# An antibody Fv against a Vibrionaceae outer membrane β-barrel protein

## The starting design

The starting design was an antibody Fv modelled against an outer membrane protein β-barrel domain-containing protein from Vibrionaceae.

Target sequence: MERNILLRSVLSGAILAASATASAEGGTTHQWSAGMAFDQDLSAVVELDDKYRLTLGNDGAAFDYVFARGKFDADVPFTWYVGAGAWSEWDHDEFGARVPLGVNWNFHKNWDMYGQVHPELDLHGGAELQIGGALGVKYTF

Starting Fv: VH: EVQLVESGGGLVQPGGSLRLSCAASGFSFKRRNMNWVRQAPGKGLEWVSWINNLGLITYYADSVKGRFTISRDNAKNSLSLQMNSLRDEDTAVYYCARQIIRGLVPALAVWGQGTTVTVSS VL: DIQMTQSPSSVSASVGDRVTITCRASQGISNGLAWYQQKPGKAPKFLIYAASSLQSGVPSRFSGSGSGTDFTLTISSLQPEDFATYYCLQTYSFPYTFGGGTKVEIK

Computed backbone of the complex, before any changes:
């Protein structure tokens, strides 16, 4: 069985399980979100308390800590965020750190879209500067 | 094994067009900024063009601006250079090169073997 | 555009000699300079990045120095395999520009 087929099956299962949990729970003590993104290629996303984001995709994984958020103007449904994180690819021994600089859009109750750019530091064979981006959608339980 | 393999060179008349390709393997192509560099017969190296890893930002040498278009396909691990309105002075060996950025300083670390473009009547 | 003036254009030296090649930038480029070696019919080989940092696998007889506008590549004890043409490249700002090259000939 090809690794890509197995990985996509696992990711699809995780997304469905997260979605089912979200529908059942509606919790208020800890705020979980789940969704999908283009980040590590097609990816699943899980986020805790709008602070800790785990992204698992076809190309690799990333973990981000969002340490600042704010509004642009009171009249728009957009917020900005800044974070710090780590990433790793499944292949090629690539790994490193990144700085998410993003925008969040609460377009419907409990639904958000986000778009970000992130300078990345690649630590494979020495520190190497790169830039990446992501676009995602998530639902908050 | 890290490899860059250029192709698409050949003989073309002035005013003609040619498309060069560079196939990349052995590294994460989508994470690397890429360059084209050329060398006319018996001459030095000349930087031609640059494209960022996402394919969203490009720069060109003044001598080729408006005539050449750099592009990439990250799904196919392929870099391209579309060359239009070719002139005699575009005759050169064309190299693709992988950029690294270390200590906040870019450099062209990995090079292909080159492909030859001859613009002649 | 930043001009890179490389000198000398050629040098003849014997095995074991110390060879010094210079590049001068038309404006300050901090440490945004790399050095390359090219043998006839071959692609350039990456030697030095950030003016003074030696690339992995490059013999320690190669060294780079300088900052700002004046940069030097030094081969401390020339070997037969070092005869080649050497280029500097500035990457401080677009457009990237190469020096004119220095041909090192073994006498």
């Amino acid at each position: 069985m090809e690794r890509n087929i197995l990985l996509r099956s696992v990711l699809s299962g995780a997304i469905l399980a997260a979605s089912a949990t979200a529908s059942a729970e509606g919790g208020t003590t800890h705020q979980w979100s789940a969704g999908m993104a283009f980040d590590q290629d097609l990816s699943a996303v899980v986020e805790l308390d709008d602070k800790y984001r785990l992204t698992l995709g076809n190309d690799g994984a990333a973990f981000d800590y969002v340490f600042a958020r704010g509004k642009f103007d009171a009249d728009v449904p957009f917020t900005w965020y800044v974070g710090a994180g780590a990433w790793s690819e499944w292949d090629h021994d690539e790994f490193g750190a990144r700085v998410p600089l993003g925008v969040n859009w609460n377009f419907h109750k409990n639904w958000d879209m986000y778009g970000q750019v992130h300078p990345e530091l690649d630590l494979h064979g020495g520190a190497e500067l790169q830039i990446g981006g992501a676009l995602g959608v998530k639902y908050t339980f | 094994e890290v490899q860059l393999v250029e192709s698409g060179g050949g003989l073309v008349q002035p005013g003609g067009s040619l498309r060069l390709s560079c196939a990349a393997s052995g590294f994460s192509f989508k994470r690397r900024n890429m360059n084209w560099v050329r060398q006319a017969p018996g001459k030095g190296l000349e930087w031609v063009s640059w494209i960022n890893n996402l394919g969203l930002i490009t720069y060109y040498a003044d001598s080729v601006k408006g005539r050449f278009t750099i592009s990439r396909d990250n799904a196919k691990n392929s870099l391209s250079l579309q060359m239009n309105s070719l002139r005699d002075e575009d005759t050169a060996v064309y190299y693709c090169a992988r950029q690294i950025i270390r200590g906040l300083v870019p450099a062209l670390a990995v090079w292909g073997q080159g492909t030859t473009v001859t613009v002649s009547s | 555009d930043i001009q890179m003036t490389q000198s000398p254009s050629s040098v003849s030296a014997s095995v074991g000699d110390r060879v010094t090649i210079t590049c001068r930038a038309s404006q300050g480029i901090s440490n945004g300079l790399a050095w390359y070696q090219q043998k006839p019919g071959k692609a350039p080989k990456f030697l030095i990045y950030a003016a003074s940092s030696l690339q992995s696998g490059v013999p320690s007889r190669f060294s780079g120095s300088g900052s700002g506008t004046d940069f030097t590549l030094t081969i401390s004890s020339l070997q037969p395999e070092d005869f080649a043409t050497y280029y500097c490249l500035q990457t401080y700002s677009f457009p990237y520009t190469f020096g004119g090259g220095t041909k090192v000939e073994i006498k």

Numbering is sequential along each chain and follows no antibody scheme. All structures and outcomes here were predicted computationally, and none was tested experimentally.

The Fv met the target through its heavy chain. In CDR-H1, heavy S28 hydrogen-bonded to target E89, while heavy K30, R31 and R32 formed salt bridges with acidic side chains. In CDR-H2, heavy N53 and L54 lay against a strand at target I131 and G132. In CDR-H3, heavy I100, I101 and R102 reached target E128, L129 and G125, respectively.

## CDR-H2 and CDR-H3 along the strand

The first variant changed I to V at heavy position 101, where isoleucine had rested against target L129 and shared a backbone hydrogen bond with it. The mutation was expected to leave affinity about the same, and the starting design remained the parent. Valine only grazed target A127 and E128, suggesting that the L129 contacts were dispensable in this setting.

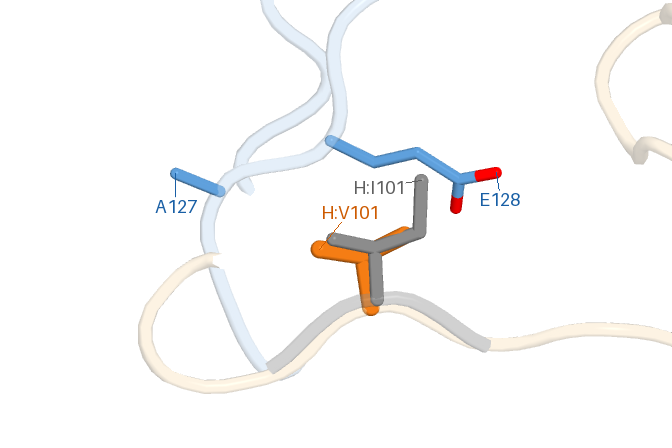
I to V at heavy position 101 near target A127 and E128, with the old binder overlaid on the new pose, the old side chain gray, the new one orange and target residues blue. Throughout, dashed lines are the polar contacts of just the one model drawn; the text follows the consensus of the predictions, so the two can differ.

Next came L to F at heavy position 54, where leucine had touched target G132. Compared with the parent, this variant's predicted hold was firmer, and it became the new parent. The ring spanned target I131, G132 and G133. Glycines leave the backbone exposed, which probably suited a flat aromatic face. Elsewhere, heavy K30, R32 and R102 gained contacts with target D39, Q130 and E128, respectively, and heavy S28 stopped leaning on target E94.

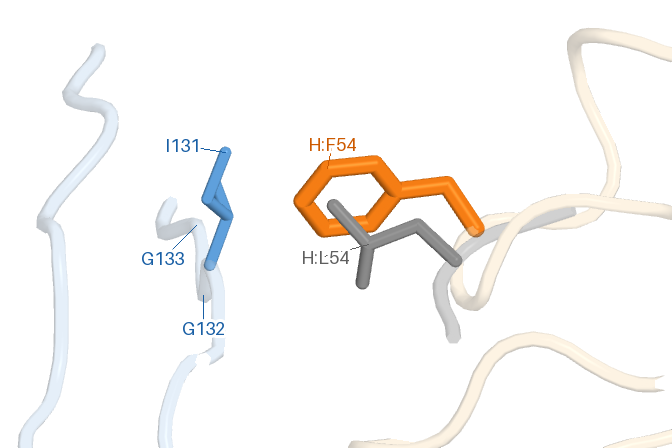
L to F at heavy position 54, with target I131, G132 and G133.

## The arginines and the acidic surface

R to G at heavy position 102 removed a side chain that lay against target E128 and formed a salt bridge with it. The mutation severely compromised predicted affinity and was dropped. The Fv could no longer be placed reliably on the target. Loss of the charge pair was a plausible cause, although glycine may also have loosened the loop.

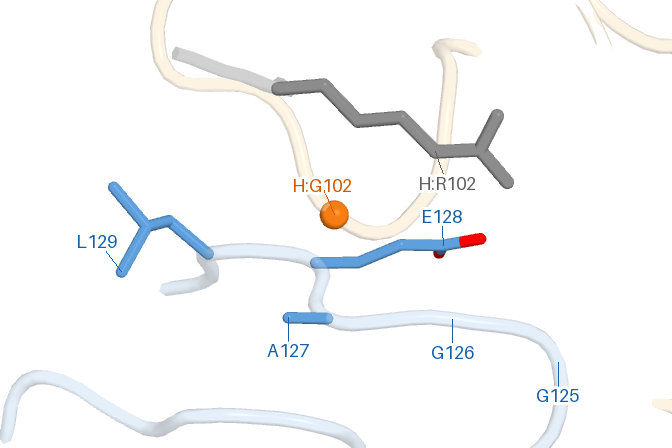
R to G at heavy position 102, overlaid on the parent's pose beside target G125 through L129.

Another variant combined three heavy mutations: R to H at position 31, R to E at 32 and R to A at 102. Heavy R31 had paired with target E89 and E120, heavy R32 with target E94 and D122, and heavy R102 with target E128. The variant lost much of its predicted affinity, and the parent stayed. No dependable binding orientation emerged. Stripping positive charges and adding a negative one probably mismatched this acidic surface, but each mutation's share was unresolved.

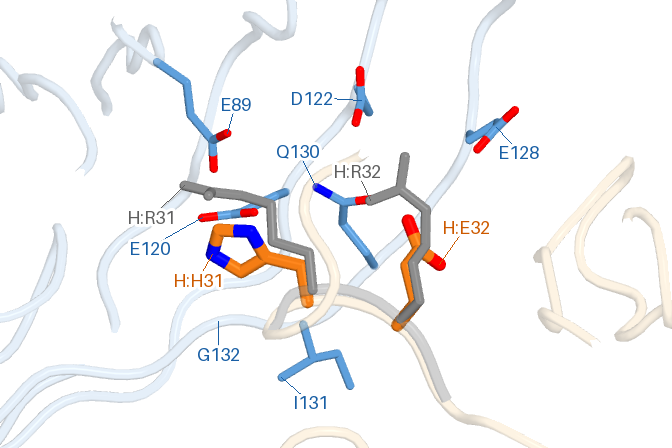
R to H at heavy position 31 and R to E at 32, overlaid on the parent's pose near target E89, E120, D122 and E128.

## CDR-H3 and the light chain

Q to E at heavy position 99 was paired with G to D at heavy 103. Neither original residue had touched the target consistently. The computed verdict was an improved binder, and both mutations were carried forward. The new residues made no lasting contact either, and heavy R32 lost its hydrogen bond to target Q130, so the contacts did not explain the gain.

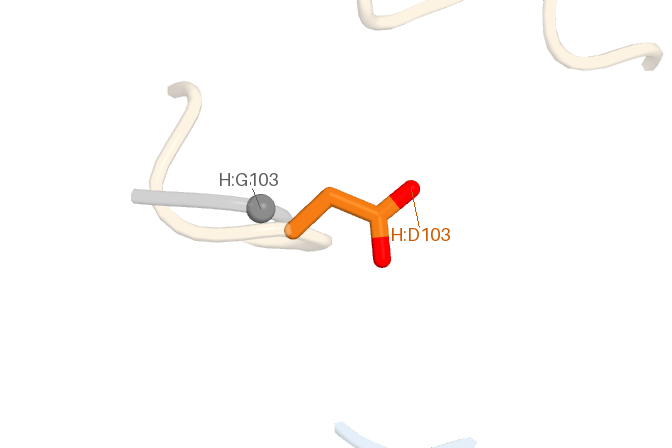
G to D at heavy position 103, with no target residue near enough to draw.

The next variant combined I to V at heavy position 100, G to A at light 32 and Q to H at light 55. Only the isoleucine had a persistent contact, against target E128. Together the mutations were expected to leave affinity essentially intact, and the parent was retained. Valine still touched target E128, neither light residue engaged the target, and heavy R102 lost a hydrogen bond to the backbone of target G125. The shorter branched side chain apparently sufficed for the packing.

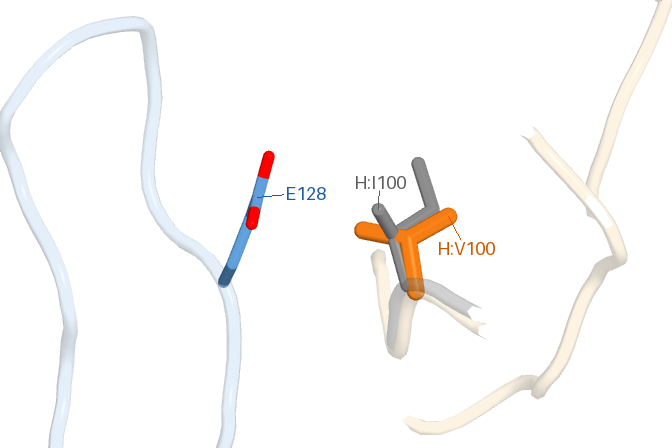
I to V at heavy position 100, with target E128.

I to E at heavy position 101 replaced the isoleucine lying against target L129. Judged against the parent, the modelled hold was far looser, and the variant was set aside. Glutamate preserved both the packing and the backbone hydrogen bond, and heavy R32 regained its bond to target Q130. Since valine had been tolerated, the likely cost was placing a negative charge beside a leucine on an already acidic surface.

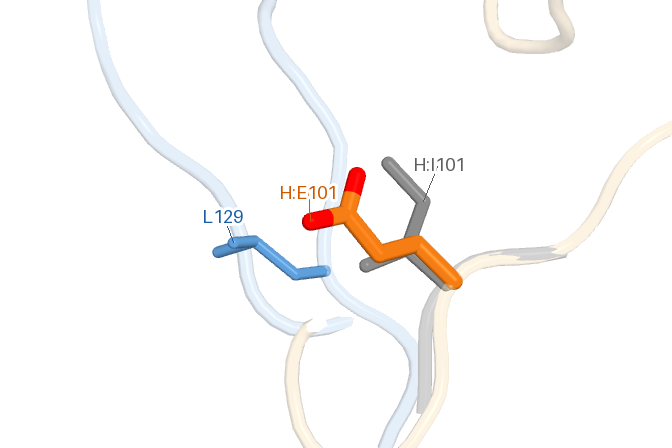
I to E at heavy position 101, with target L129.

I to V at heavy position 100 was then tried with V to A at heavy 105 and N to K at light 31. The isoleucine had touched target E128, while the other two had no regular partner on the target. The mutations boosted predicted affinity, and all three entered the parent. Contacts at these positions were unchanged, though heavy R31 gained a hydrogen bond to target Q130. Subtle loop adjustment or long-range attraction from the lysine may have helped, but no single mutation could be credited.

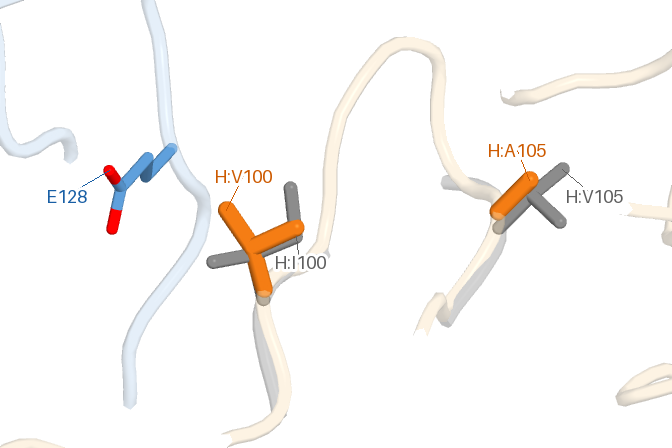
I to V at heavy position 100 and V to A at heavy 105, with target E128.

V to N at heavy position 100 put a polar amide where valine had rested on target E128. The variant lost predicted affinity and was not kept. Asparagine maintained the packing and added a hydrogen bond to that glutamate, while heavy K30 gained a salt bridge to target E89. The added bonds may not have repaid the cost of pulling the amide out of water.

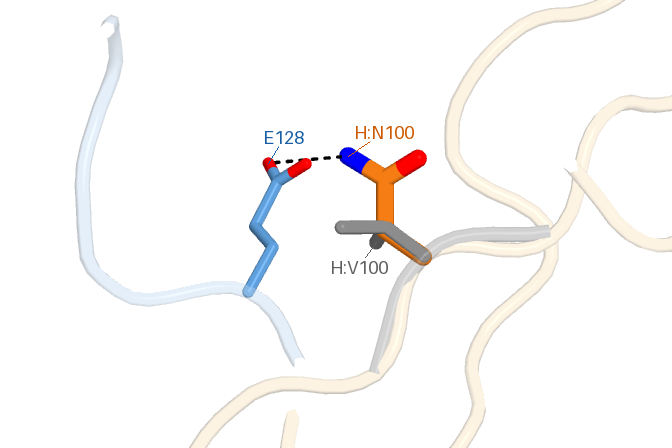
V to N at heavy position 100, with target E128.

## Across the heavy-chain loops

Three heavy mutations restored starting residues: F to L at position 54, E to Q at 99 and V to I at 100. The phenylalanine had covered target I131 through G133, the glutamate had no stable contact, and the valine had touched target E128. The predicted verdict was a greatly impaired binder, so the parent stood. Leucine made no sustained contact, glutamine remained unengaged, and isoleucine still met target E128. Lost ring packing was the most visible explanation, although the other reversions could have contributed.

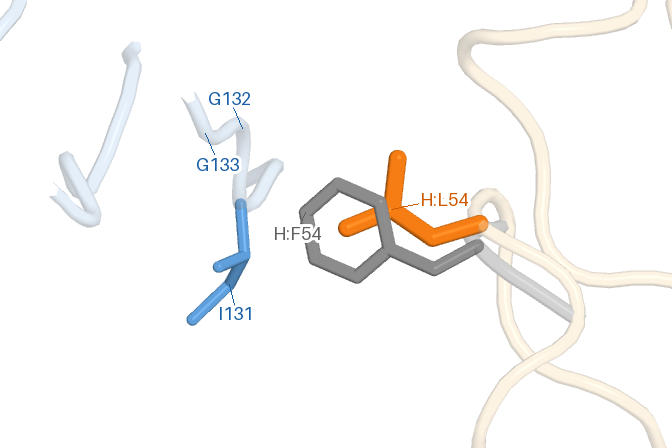
F to L at heavy position 54, with target I131, G132 and G133.

R to L at heavy position 31 came with N to Y at heavy 53. The arginine had contacted target W87 and Q130 and bridged to target E89 and E120, while the asparagine had hydrogen-bonded to the backbone of target I131. The pair was expected to lower affinity sharply and was discarded. The complex had no trustworthy predicted arrangement. Lost salt bridges, crowding by tyrosine or both could have been responsible.

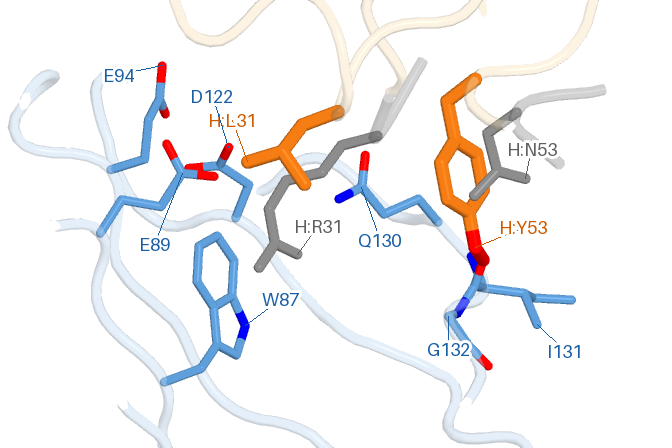
R to L at heavy position 31 and N to Y at 53, overlaid on the parent's pose near target W87, E89, Q130 and I131.

S to H at heavy position 28 replaced a serine that hydrogen-bonded to target E89 and, through its backbone, to target E94. The predicted hold was much looser than the parent's, and serine stayed. Histidine touched and hydrogen-bonded to target D59 and E89, but the E94 bond disappeared. Heavy K30 stopped packing against target D59, and heavy R31 traded its hydrogen bond with target Q130 for one with Q40. The larger ring probably disturbed its neighbours' polar network.

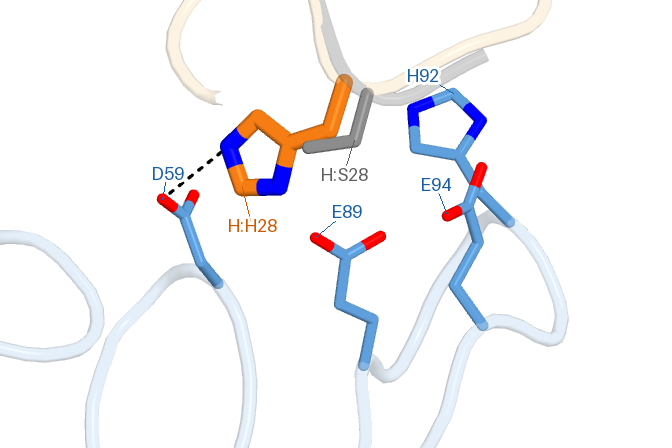
S to H at heavy position 28, with target D59, E89, H92 and E94.

F to Y at heavy position 54 and I to Y at heavy 101 altered the residues covering target I131 through G133 and L129, respectively. The mutations compromised predicted affinity and were not adopted. Heavy Y101 kept the contacts with target L129. Heavy Y54 packed only against target G132 and hydrogen-bonded to the G133 backbone, while heavy K30 gained a salt bridge to target E89. Narrower coverage of the strand may have mattered, but so might the bulk at heavy 101.

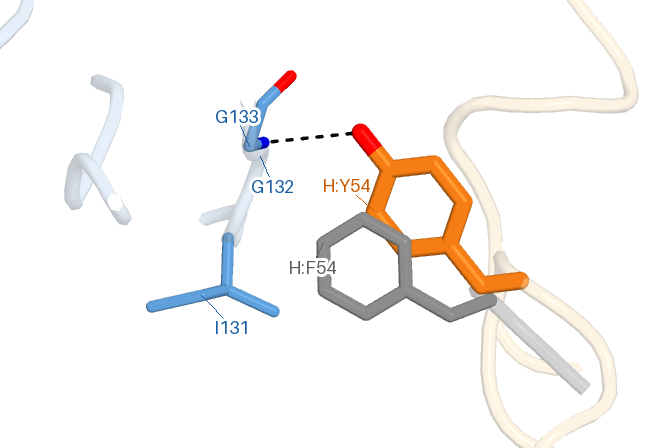
F to Y at heavy position 54, with target I131, G132 and G133.

R to H at heavy position 32 was combined with F to R at heavy 54. The original arginine had bridged to target E94, D122 and E128, and the phenylalanine had lain across target I131 through G133. The variant lost a great deal of predicted affinity, leaving the parent unchanged. Both new residues merely brushed the target, although heavy K30 gained a salt bridge to target E89. Positive charge beside the glycines apparently could not replace the lost charge pairs and aromatic packing.

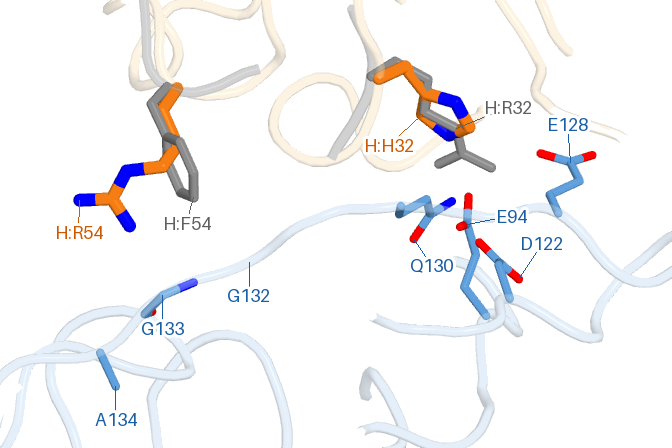
R to H at heavy position 32 and F to R at 54, with target E94, D122, E128, Q130 and G132 through A134.

## The whole interface

The best design carried heavy F54, E99, V100, D103 and A105, plus light K31. It was predicted to bind far better than the starting Fv, with a confidently modelled interface.

Final Fv: VH: EVQLVESGGGLVQPGGSLRLSCAASGFSFKRRNMNWVRQAPGKGLEWVSWINNFGLITYYADSVKGRFTISRDNAKNSLSLQMNSLRDEDTAVYYCAREVIRDLAPALAVWGQGTTVTVSS VL: DIQMTQSPSSVSASVGDRVTITCRASQGISKGLAWYQQKPGKAPKFLIYAASSLQSGVPSRFSGSGSGTDFTLTISSLQPEDFATYYCLQTYSFPYTFGGGTKVEIK

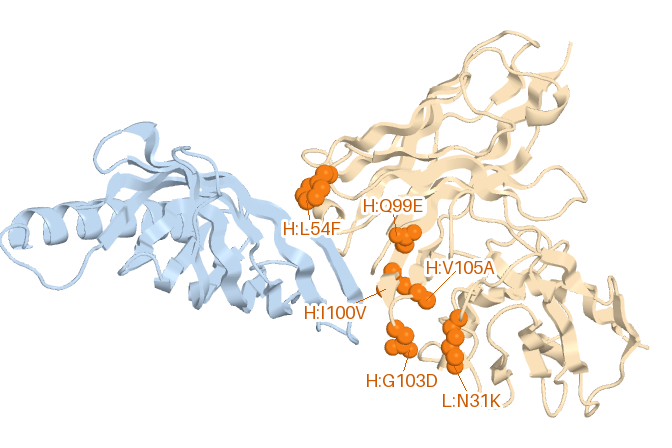
The final complex, with the target pale blue, the binder pale orange and side chains that differ from the start as orange spheres.

The predictions favored positive side chains facing the target's acids: heavy R31 at target E89 and E120, heavy R32 at target E94, D122 and E128, and heavy R102 at target E128. Of these, only R102 was mutated alone. Heavy K30 paired with target D59 but was never varied. Small, polar serine was preferred to histidine at heavy 28.

Along the strand, the predictions favored phenylalanine at heavy 54 over the target's glycines, beside the hydrogen bond from heavy N53, and branched hydrophobic residues at heavy 100 and 101. They argued against removing the arginines, putting asparagine at heavy 100 or putting glutamate at heavy 101, although acids were accommodated at heavy 99 and 103, out of direct contact. Extra hydrogen bonds alone were a poor guide to predicted affinity.